A nanobody against lumazine synthase, step by step

The starting design was a nanobody that sat with its CDR3 along a strand of the target and its CDR1 and CDR2 against nearby helices. The target was 6,7-dimethyl-8-ribityllumazine synthase from Pseudomonadota. All structures and binding outcomes here were predicted by computation, and none came from an assay.

Target sequence: MKENERFVPWGRAPVIALGDVSVAKGEITMTPTRYAFVKANWHSEIVSRALDGFCELIPQAQVDVFNVPGAFEMPLLARDLAASGRYGAVACAALVVDGGIYRHDFVAQSVVDGLMRAGMDTGVPVLSVSLTPHHFQETEHHMAIYRDHFVTKGREAAQAALMIGKTRAALAA

Starting nanobody: QLQLVESGGGLVQAGGSMRLSCAASRNISLLSYGWHRQAPGKQRELVAKILSKYIKVADSVKGRFTISRDNTKNTVYLQMNSLKVEDTAVYYCAAFFAQVGAEYWGQGTQVTVSS

Backbone model:
């Protein structure tokens, strides 16, 4: 058994061979990292393009998708998903535009602040794919521009998730 | 490499208390930690987990077991009160680093609750 010590399935913790003399034996297993992607249903044609971009770098099989009515509902859900411990990162996508009376930049800032707090409070990366376009109008020209833009931003969020995962793994090692 | 060492198990009478400790070989602040148990003939089950300030405890032990951690000592604790015979199991400390999907497990410590 000595040169052949194998972990056993969870009764099953492997015996760590000597060199770490008399310290506890442990097992390391690796599973594909999972990600949560939260998207707002408002302007879903554009916002869903961020998920398309995200999945260019992170296989869809590793992504759990969650829908919320709008951007204001994102921070609390992101906090809950992050606190679950299931996800290596939580990406959140919304298009925040003027609603006439209320300024969209104030709404977007409040959402981004909430997402930042969710990440800091949990220690799990929470990534924002939220846009506050100046002078957005529901024209085909603007819709086409932002559909393409959201793909790029989704890909960038996946890149960030992968890069920060490597960095945080190095800190834990 | 992160290593986890459980201690504190043993024999205890029903109604008694016991505290399990899990010493980690390095800083534990970035990881989620949990206690799992496996009774004879049963599947391993989550007992309690902690990530940052967020705690979840299994319904079967809620109100009786408390998980905590001390980052200055790199140690995670499971305080078990009002122990019952059905709490008899091997208790395992585990850590999970979701950013890379890494699971770390200790060797387990036996807890036996006698009537």
């Amino acid at each position: 058994m000595k040169e052949n010590e194998r972990f056993v399935p969870w009764g099953r913790a492997p015996v760590i061979a000597l060199g770490d003399v008399s310290v506890a034996k442990g097992e390391i297993t690796m599973t594909p990292t999972r990600y949560a992607f939260v998207k707002a249903n408002w302007h879903s044609e554009i916002v869903s393009r961020a998920l398309d971009g995200f999945c260019e770098l992170i296989p869809q099989a590793q992504v759990d998708v969650f829908n919320v009515p709008g951007a204001f509902e994102m921070p609390l859900l992101a906090r809950d998903l992050a606190a679950s411990g299931r996800y290596g990162a939580v990406a959140c996508a919304a298009l925040v535009v003027d609603g006439g009376i209320y300024r969209h930049d104030f709404v977007a800032q409040s959402v981004v602040d909430g997402l930042m707090r969710a990440g800091m409070d949990t220690g799990v990366p929470v990534l924002s794919v939220s846009l506050t376009p100046h002078h957005f109008q529901e024209t085909e020209h603007h819709m086409a521009i932002y559909r393409d833009h959201f793909v790029t931003k989704g890909r960038e969020a996946a890149q960030a998730a992968l890069m920060i995962g490597k960095t945080r793994a190095a800190l834990a090692a | 490499q992160l290593q986890l060492v459980e201690s504190g198990g043993g024999l205890v009478q029903a109604g008694g208390s016991m505290r399990l400790s899990c010493a980690a070989s390095r800083n534990i602040s970035l990881l989620s930690y949990g206690w799992h148990r496996q009774a004879p003939g049963k599947q391993r089950e989550l007992v309690a987990k902690i990530l940052s300030k967020y705690i979840k405890v299994a319904d079967s032990v809620k109100g009786r077991f408390t998980i905590s951690r001390d980052n200055t000592k790199n140690t995670v604790y499971l305080q078990m009160n009002s122990l019952k015979v059905e709490d008899t199991a091997v208790y395992y400390c585990a850590a999970f680093f979701a950013q890379v999907g890494a699971e770390y497990w200790g060797q387990g410590t036996q807890v036996t609750v006698s009537s």

Residues are numbered sequentially along each chain, not by an antibody scheme. The nanobody's Gly101, Glu103 and Trp105 paired backbone to backbone with the target's Thr31, Thr29 and Glu27. Nanobody Phe97 lay against the target's C-terminal helix, while Leu51 and Tyr54 in CDR2 covered a patch around target Ala83. This was the first working design, the best so far, on which each substitution was made and against which it was judged.

The first step put aspartate in place of Gln99 in CDR3, and it ranked worse. Glutamine had hydrogen-bonded to the backbone of target Gly88 and rested against Pro125 and Gly165. The variant had no reliable pose, but a charge may be poorly tolerated in such surroundings.

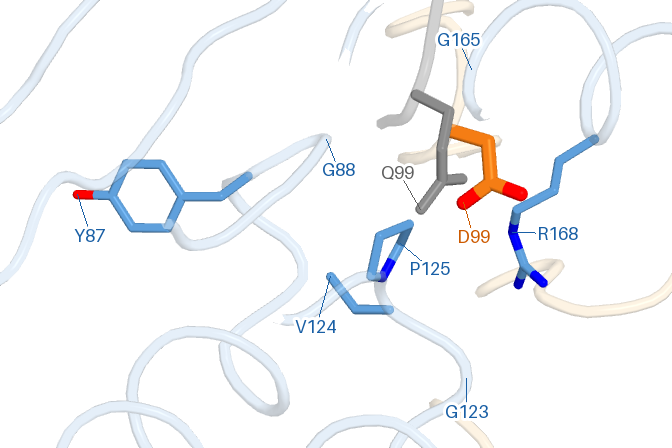
Aspartate (orange) in place of Gln99 (gray), overlaid on the earlier pose, with target residues including Gly88, Pro125 and Gly165 in blue. Here and below, any dashes link polar atoms that lie close in one sampled model; only those that persist from model to model count as bonds in the text.

Aspartate in place of Lys56 in CDR2 ranked about the same and was not kept. Although the pose moved, neither residue made steady contact with the target, which may explain why reversing the charge mattered little.

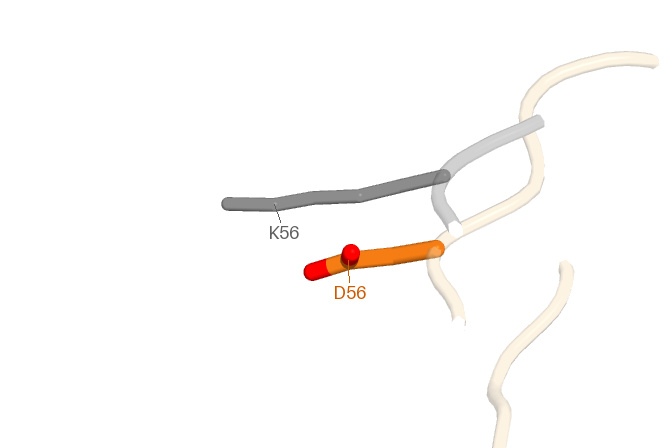
Aspartate in place of Lys56, with no target residue near enough to draw.

Asparagine in place of Tyr104 in CDR3 was computed to be unfavorable. The ring had lain against target Ile28, and the variant could not be placed with confidence. A small amide is probably a poor cover for that hydrophobic side chain.

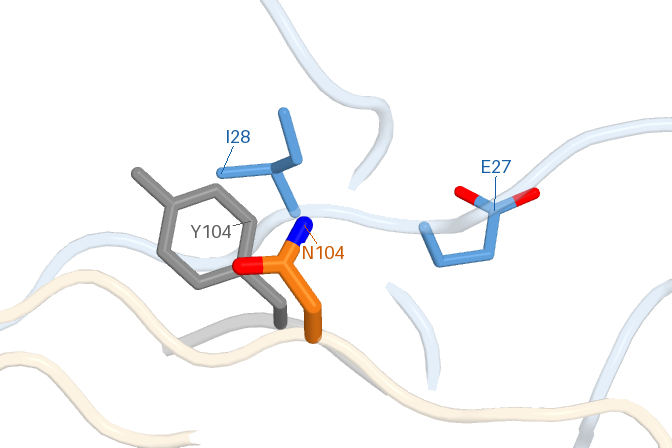
Asparagine in place of Tyr104, beside target Glu27 and Ile28.

With asparagine in place of Leu51 in CDR2, the design ranked worse. Leucine had touched target Ala83, whereas the variant gave no dependable pose. The two side chains are similar in size, suggesting that nonpolar character mattered here.

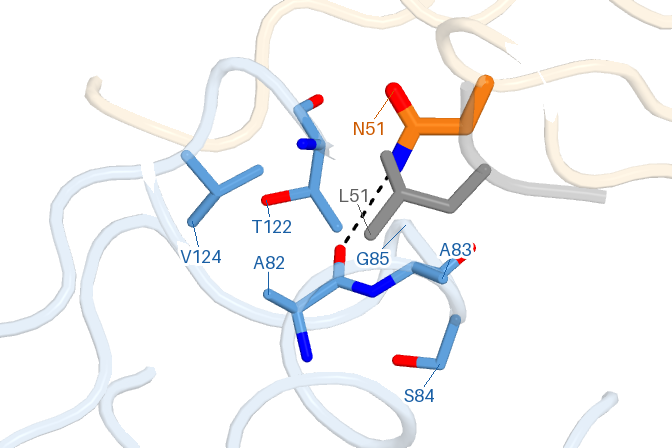
Asparagine in place of Leu51, near target Ala83, Thr122 and Val124.

Leucine in place of Ala102 in CDR3 ranked worse. Alanine's methyl group had fitted against target Met30. The variant's placement was uncertain, but a larger side chain might crowd the paired strands.

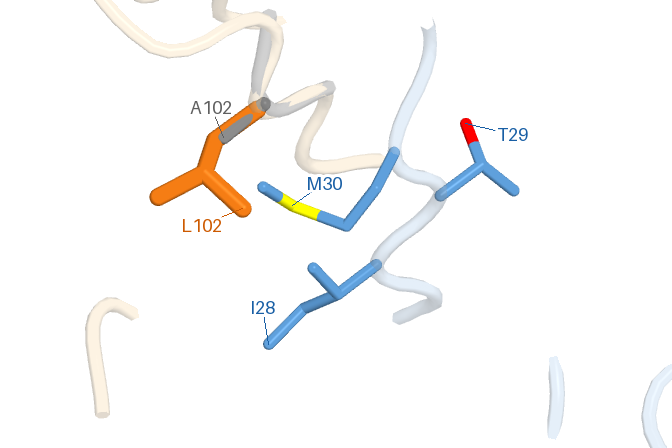
Leucine in place of Ala102, overlaid on the earlier pose beside target Ile28, Thr29 and Met30.

The next step, asparagine in place of Glu103 in CDR3, was computed to be unfavorable. Glutamate had bonded to target Thr29 through the backbone, and the variant lacked a reliable pose. Asparagine offers the same backbone groups, so that contact alone did not explain the result.

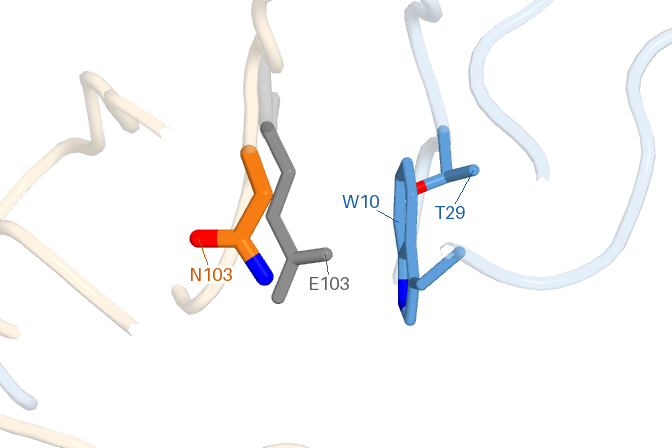
Asparagine in place of Glu103, overlaid on the earlier pose near target Trp10 and Thr29.

Alanine in place of Glu103 ranked worse, again without a trustworthy pose. As neither replacement matched glutamate, its length or charge may have helped support the pairing with target Thr29.

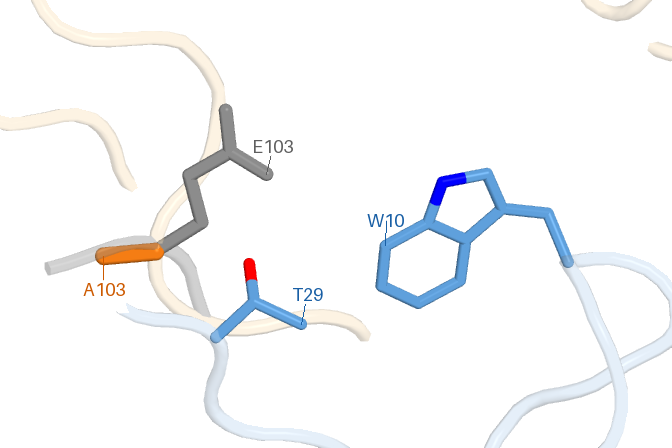
Alanine in place of Glu103, overlaid on the earlier pose near target Trp10 and Thr29.

Valine in place of Tyr33 in CDR1 was computed to be favorable and entered the working design. Neither residue touched the target steadily, so the contacts offered no explanation. An indirect effect on the nanobody's loops is possible.

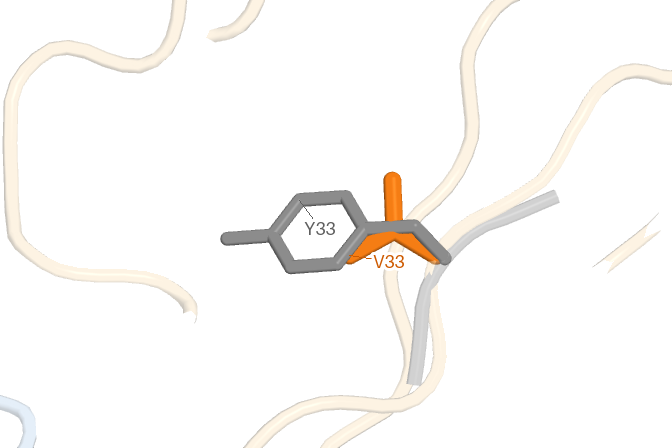
Valine in place of Tyr33, with the earlier nanobody overlaid on the new pose and no target residue near enough to draw.

Serine in place of Gln99 ranked better and was carried forward. It kept the backbone hydrogen bond to target Thr33 and exchanged glutamine's contacts with Gly88, Pro125 and Gly165 for a hydrogen bond to target Arg168. The pose shifted, and nanobody Gln107 met target Lys25. A short, neutral hydroxyl may fit this site more easily than a long amide or a carboxylate.

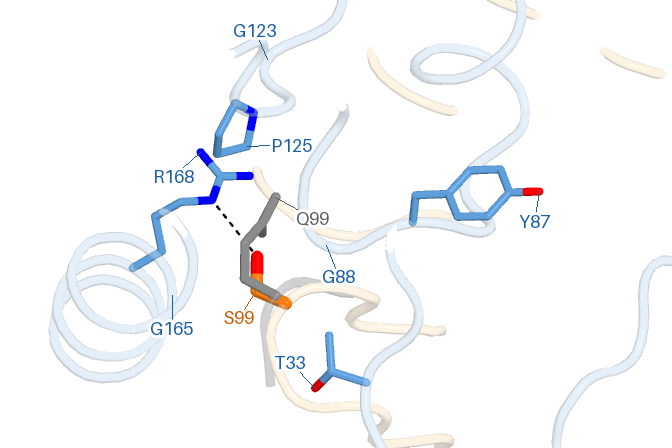
Serine in place of Gln99, near target Thr33, Gly88 and Arg168.

Aspartate in place of Leu30 in CDR1 ranked far worse. In the working design, leucine had rested against target Arg168, while the variant had no convincing placement. Arginine has a hydrocarbon stem as well as a charged tip, and nonpolar contact may have been worth more here than an opposite charge.

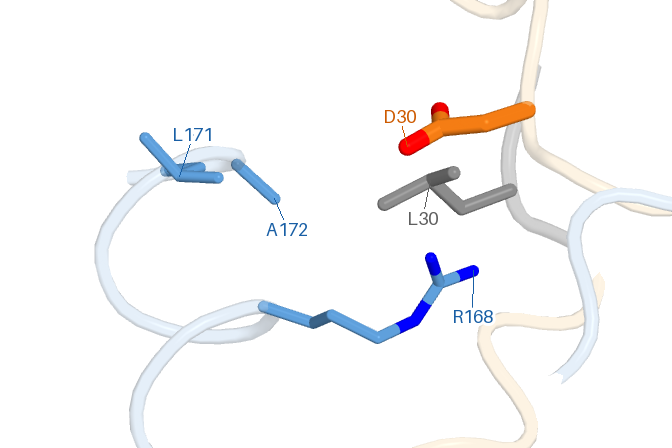
Aspartate in place of Leu30, beside target Arg168, Leu171 and Ala172.

Tyrosine in place of Val57 in CDR2 left the ranking essentially unchanged and was set aside. Neither residue held a steady target contact. As the pose moved, nanobody Arg26 bonded to the backbone of target Ala172 and nanobody Phe96 met target Arg86, but nanobody Leu30 left target Arg168. These changes may have offset one another.

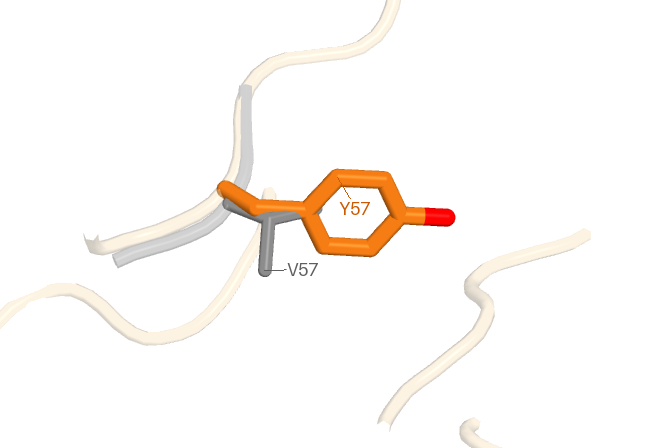
Tyrosine in place of Val57, with no target residue near enough to draw.

Methionine in place of Leu31 in CDR1 was computed to be favorable and joined the working design. Leucine had made no steady contact, and methionine only grazed target Ala172. The pose shifted, separating nanobody Gln107 from target Lys25. So faint a new contact did not clearly account for the gain.

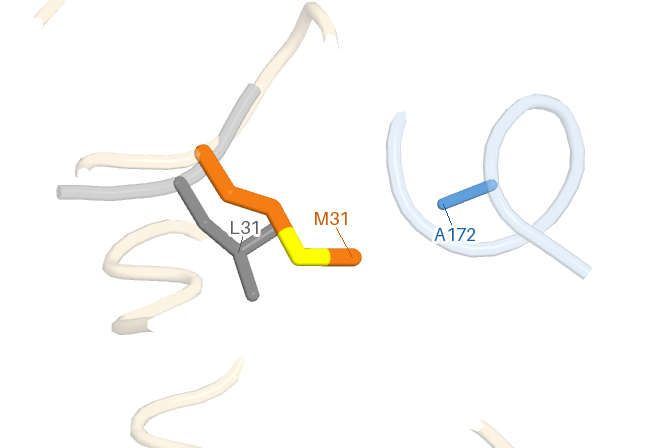
Methionine in place of Leu31, near target Ala172.

With threonine in place of Val100 in CDR3, the design ranked worse. Both residues touched target Ala169, and nanobody Glu103 gained a hydrogen bond to target Thr29. Threonine resembles valine in shape, so the likely cost was putting a hydroxyl against a nonpolar surface.

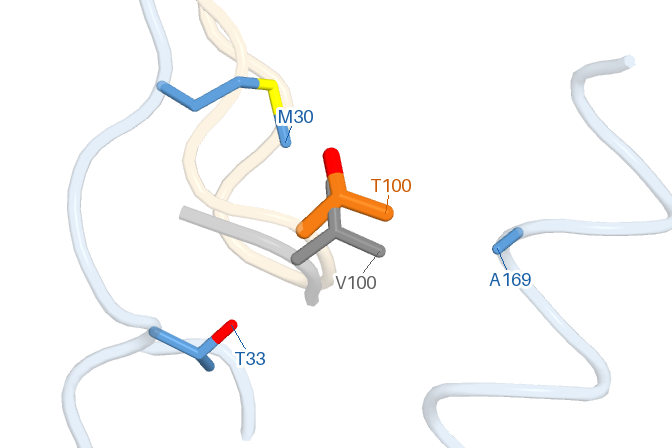
Threonine in place of Val100, among target Met30, Thr33 and Ala169.

Phenylalanine in place of Ala95 in CDR3 was computed to be unfavorable. Alanine had brushed target Trp10, but the ring found no steady contact. The pose moved, and nanobody Leu2 and Leu4 formed backbone bonds with target Gly26 and Ala24. The added bulk may have forced a poorer overall fit despite those bonds.

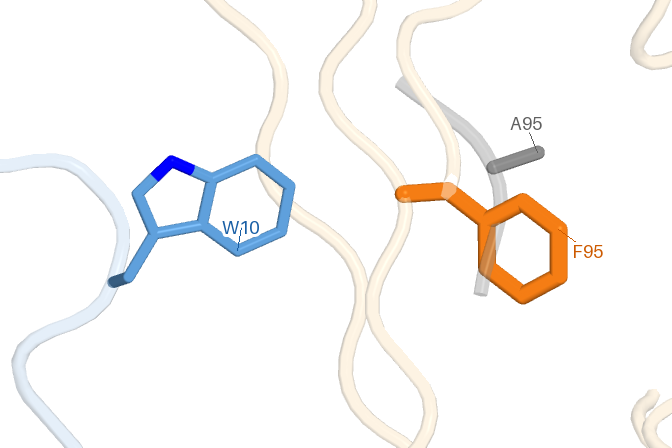
Phenylalanine in place of Ala95, near target Trp10.

Aspartate in place of Ser99 ranked far worse. It kept the backbone bond to target Thr33 and formed a salt bridge with target Arg168. However, nanobody Phe97 lost contact with that arginine, and nanobody Val100 with target Ala169. The charge pair apparently could not repay the lost packing and the cost of drawing a carboxylate out of water.

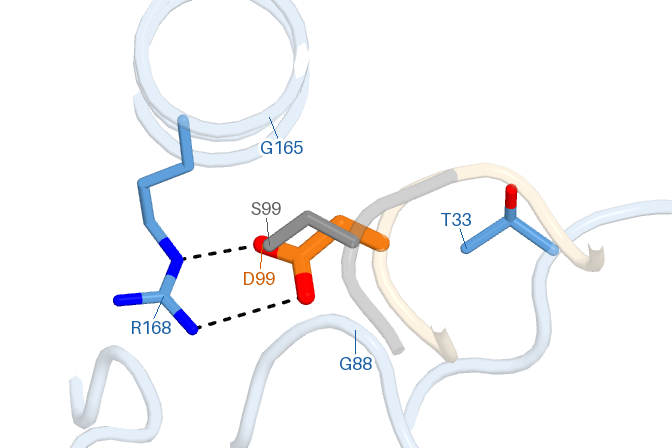
Aspartate in place of Ser99, near target Thr33, Gly88 and Arg168.

Valine in place of Ser32 in CDR1 was computed to be unfavorable. Serine had only skimmed target Trp10, whereas valine packed against both Trp10 and Gly85. The added contact left the poorer ranking unexplained.

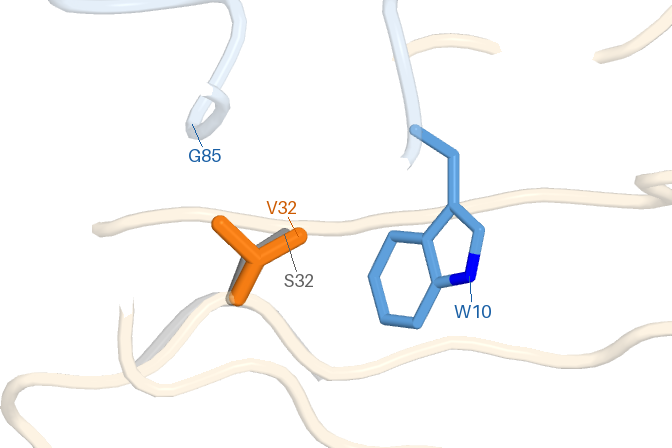
Valine in place of Ser32, beside target Trp10 and Gly85.

Leucine in place of Ala102, now on the updated working design, ranked far worse. It still touched target Met30, and nanobody Glu103 gained a hydrogen bond to target Thr29, but the pose shifted and nanobody Val100 left target Ala169. Both steps at this position were consistent with there being little room beside the strand.

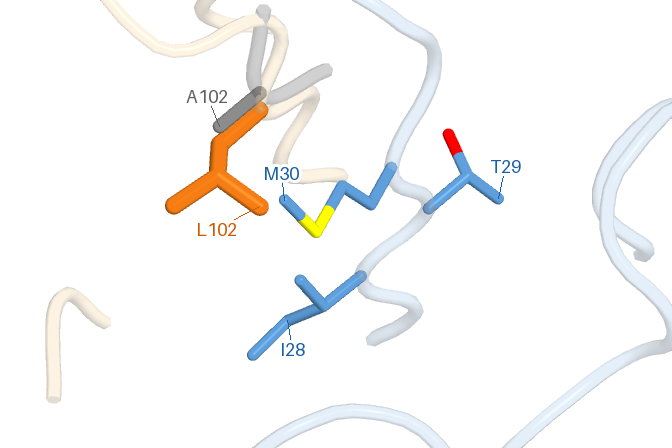
Leucine in place of Ala102, beside target Ile28, Thr29 and Met30.

The best design overall carried methionine in place of Leu31, valine in place of Tyr33 and serine in place of Gln99. It ranked far better than the start, and its interface was predicted with moderate confidence.

Final nanobody: QLQLVESGGGLVQAGGSMRLSCAASRNISLMSVGWHRQAPGKQRELVAKILSKYIKVADSVKGRFTISRDNTKNTVYLQMNSLKVEDTAVYYCAAFFASVGAEYWGQGTQVTVSS

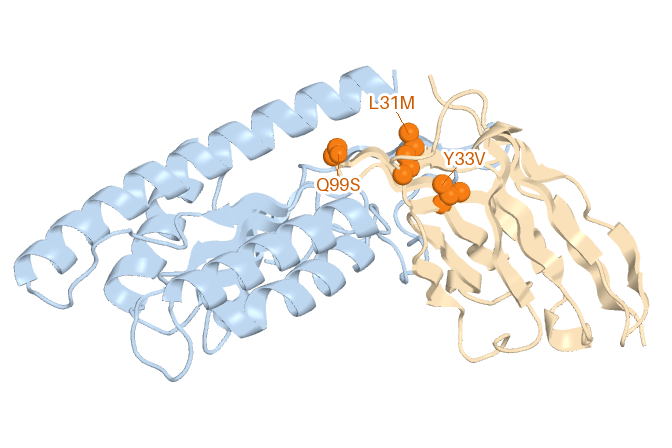
The final complex, with the target in pale blue, the nanobody in pale orange and its Met31, Val33 and Ser99 side chains as orange spheres.

Against this target, the predictions favored a binder that paired its backbone at positions 101, 103 and 105 with the target strand from Glu27 to Thr31. Side chains along that stretch mattered too: a small alanine at 102 against target Met30, glutamate at 103, and an aromatic tyrosine at 104 over target Ile28. At the target's C-terminal helix, they favored nonpolar binder residues at 30 and 100, alongside Phe97, and a small, neutral hydrogen-bonding residue at 99 facing target Arg168. Binder Met31 and Val33 were also preferred, for unclear reasons.

On the patch around target Ala83, nonpolar leucine was preferred at binder position 51. Nearby, binder Tyr54 added packing, Lys49 and Ser52 bonded to the target's backbone, and binder His36, Lys49, Ala94 and Phe96 gathered around target Trp10, though none of these was varied. The predictions disfavored aspartate at binder positions 30 and 99 despite the neighboring arginine, small polar replacements at 51, 100 and 104, and added bulk at 32, 95 and 102.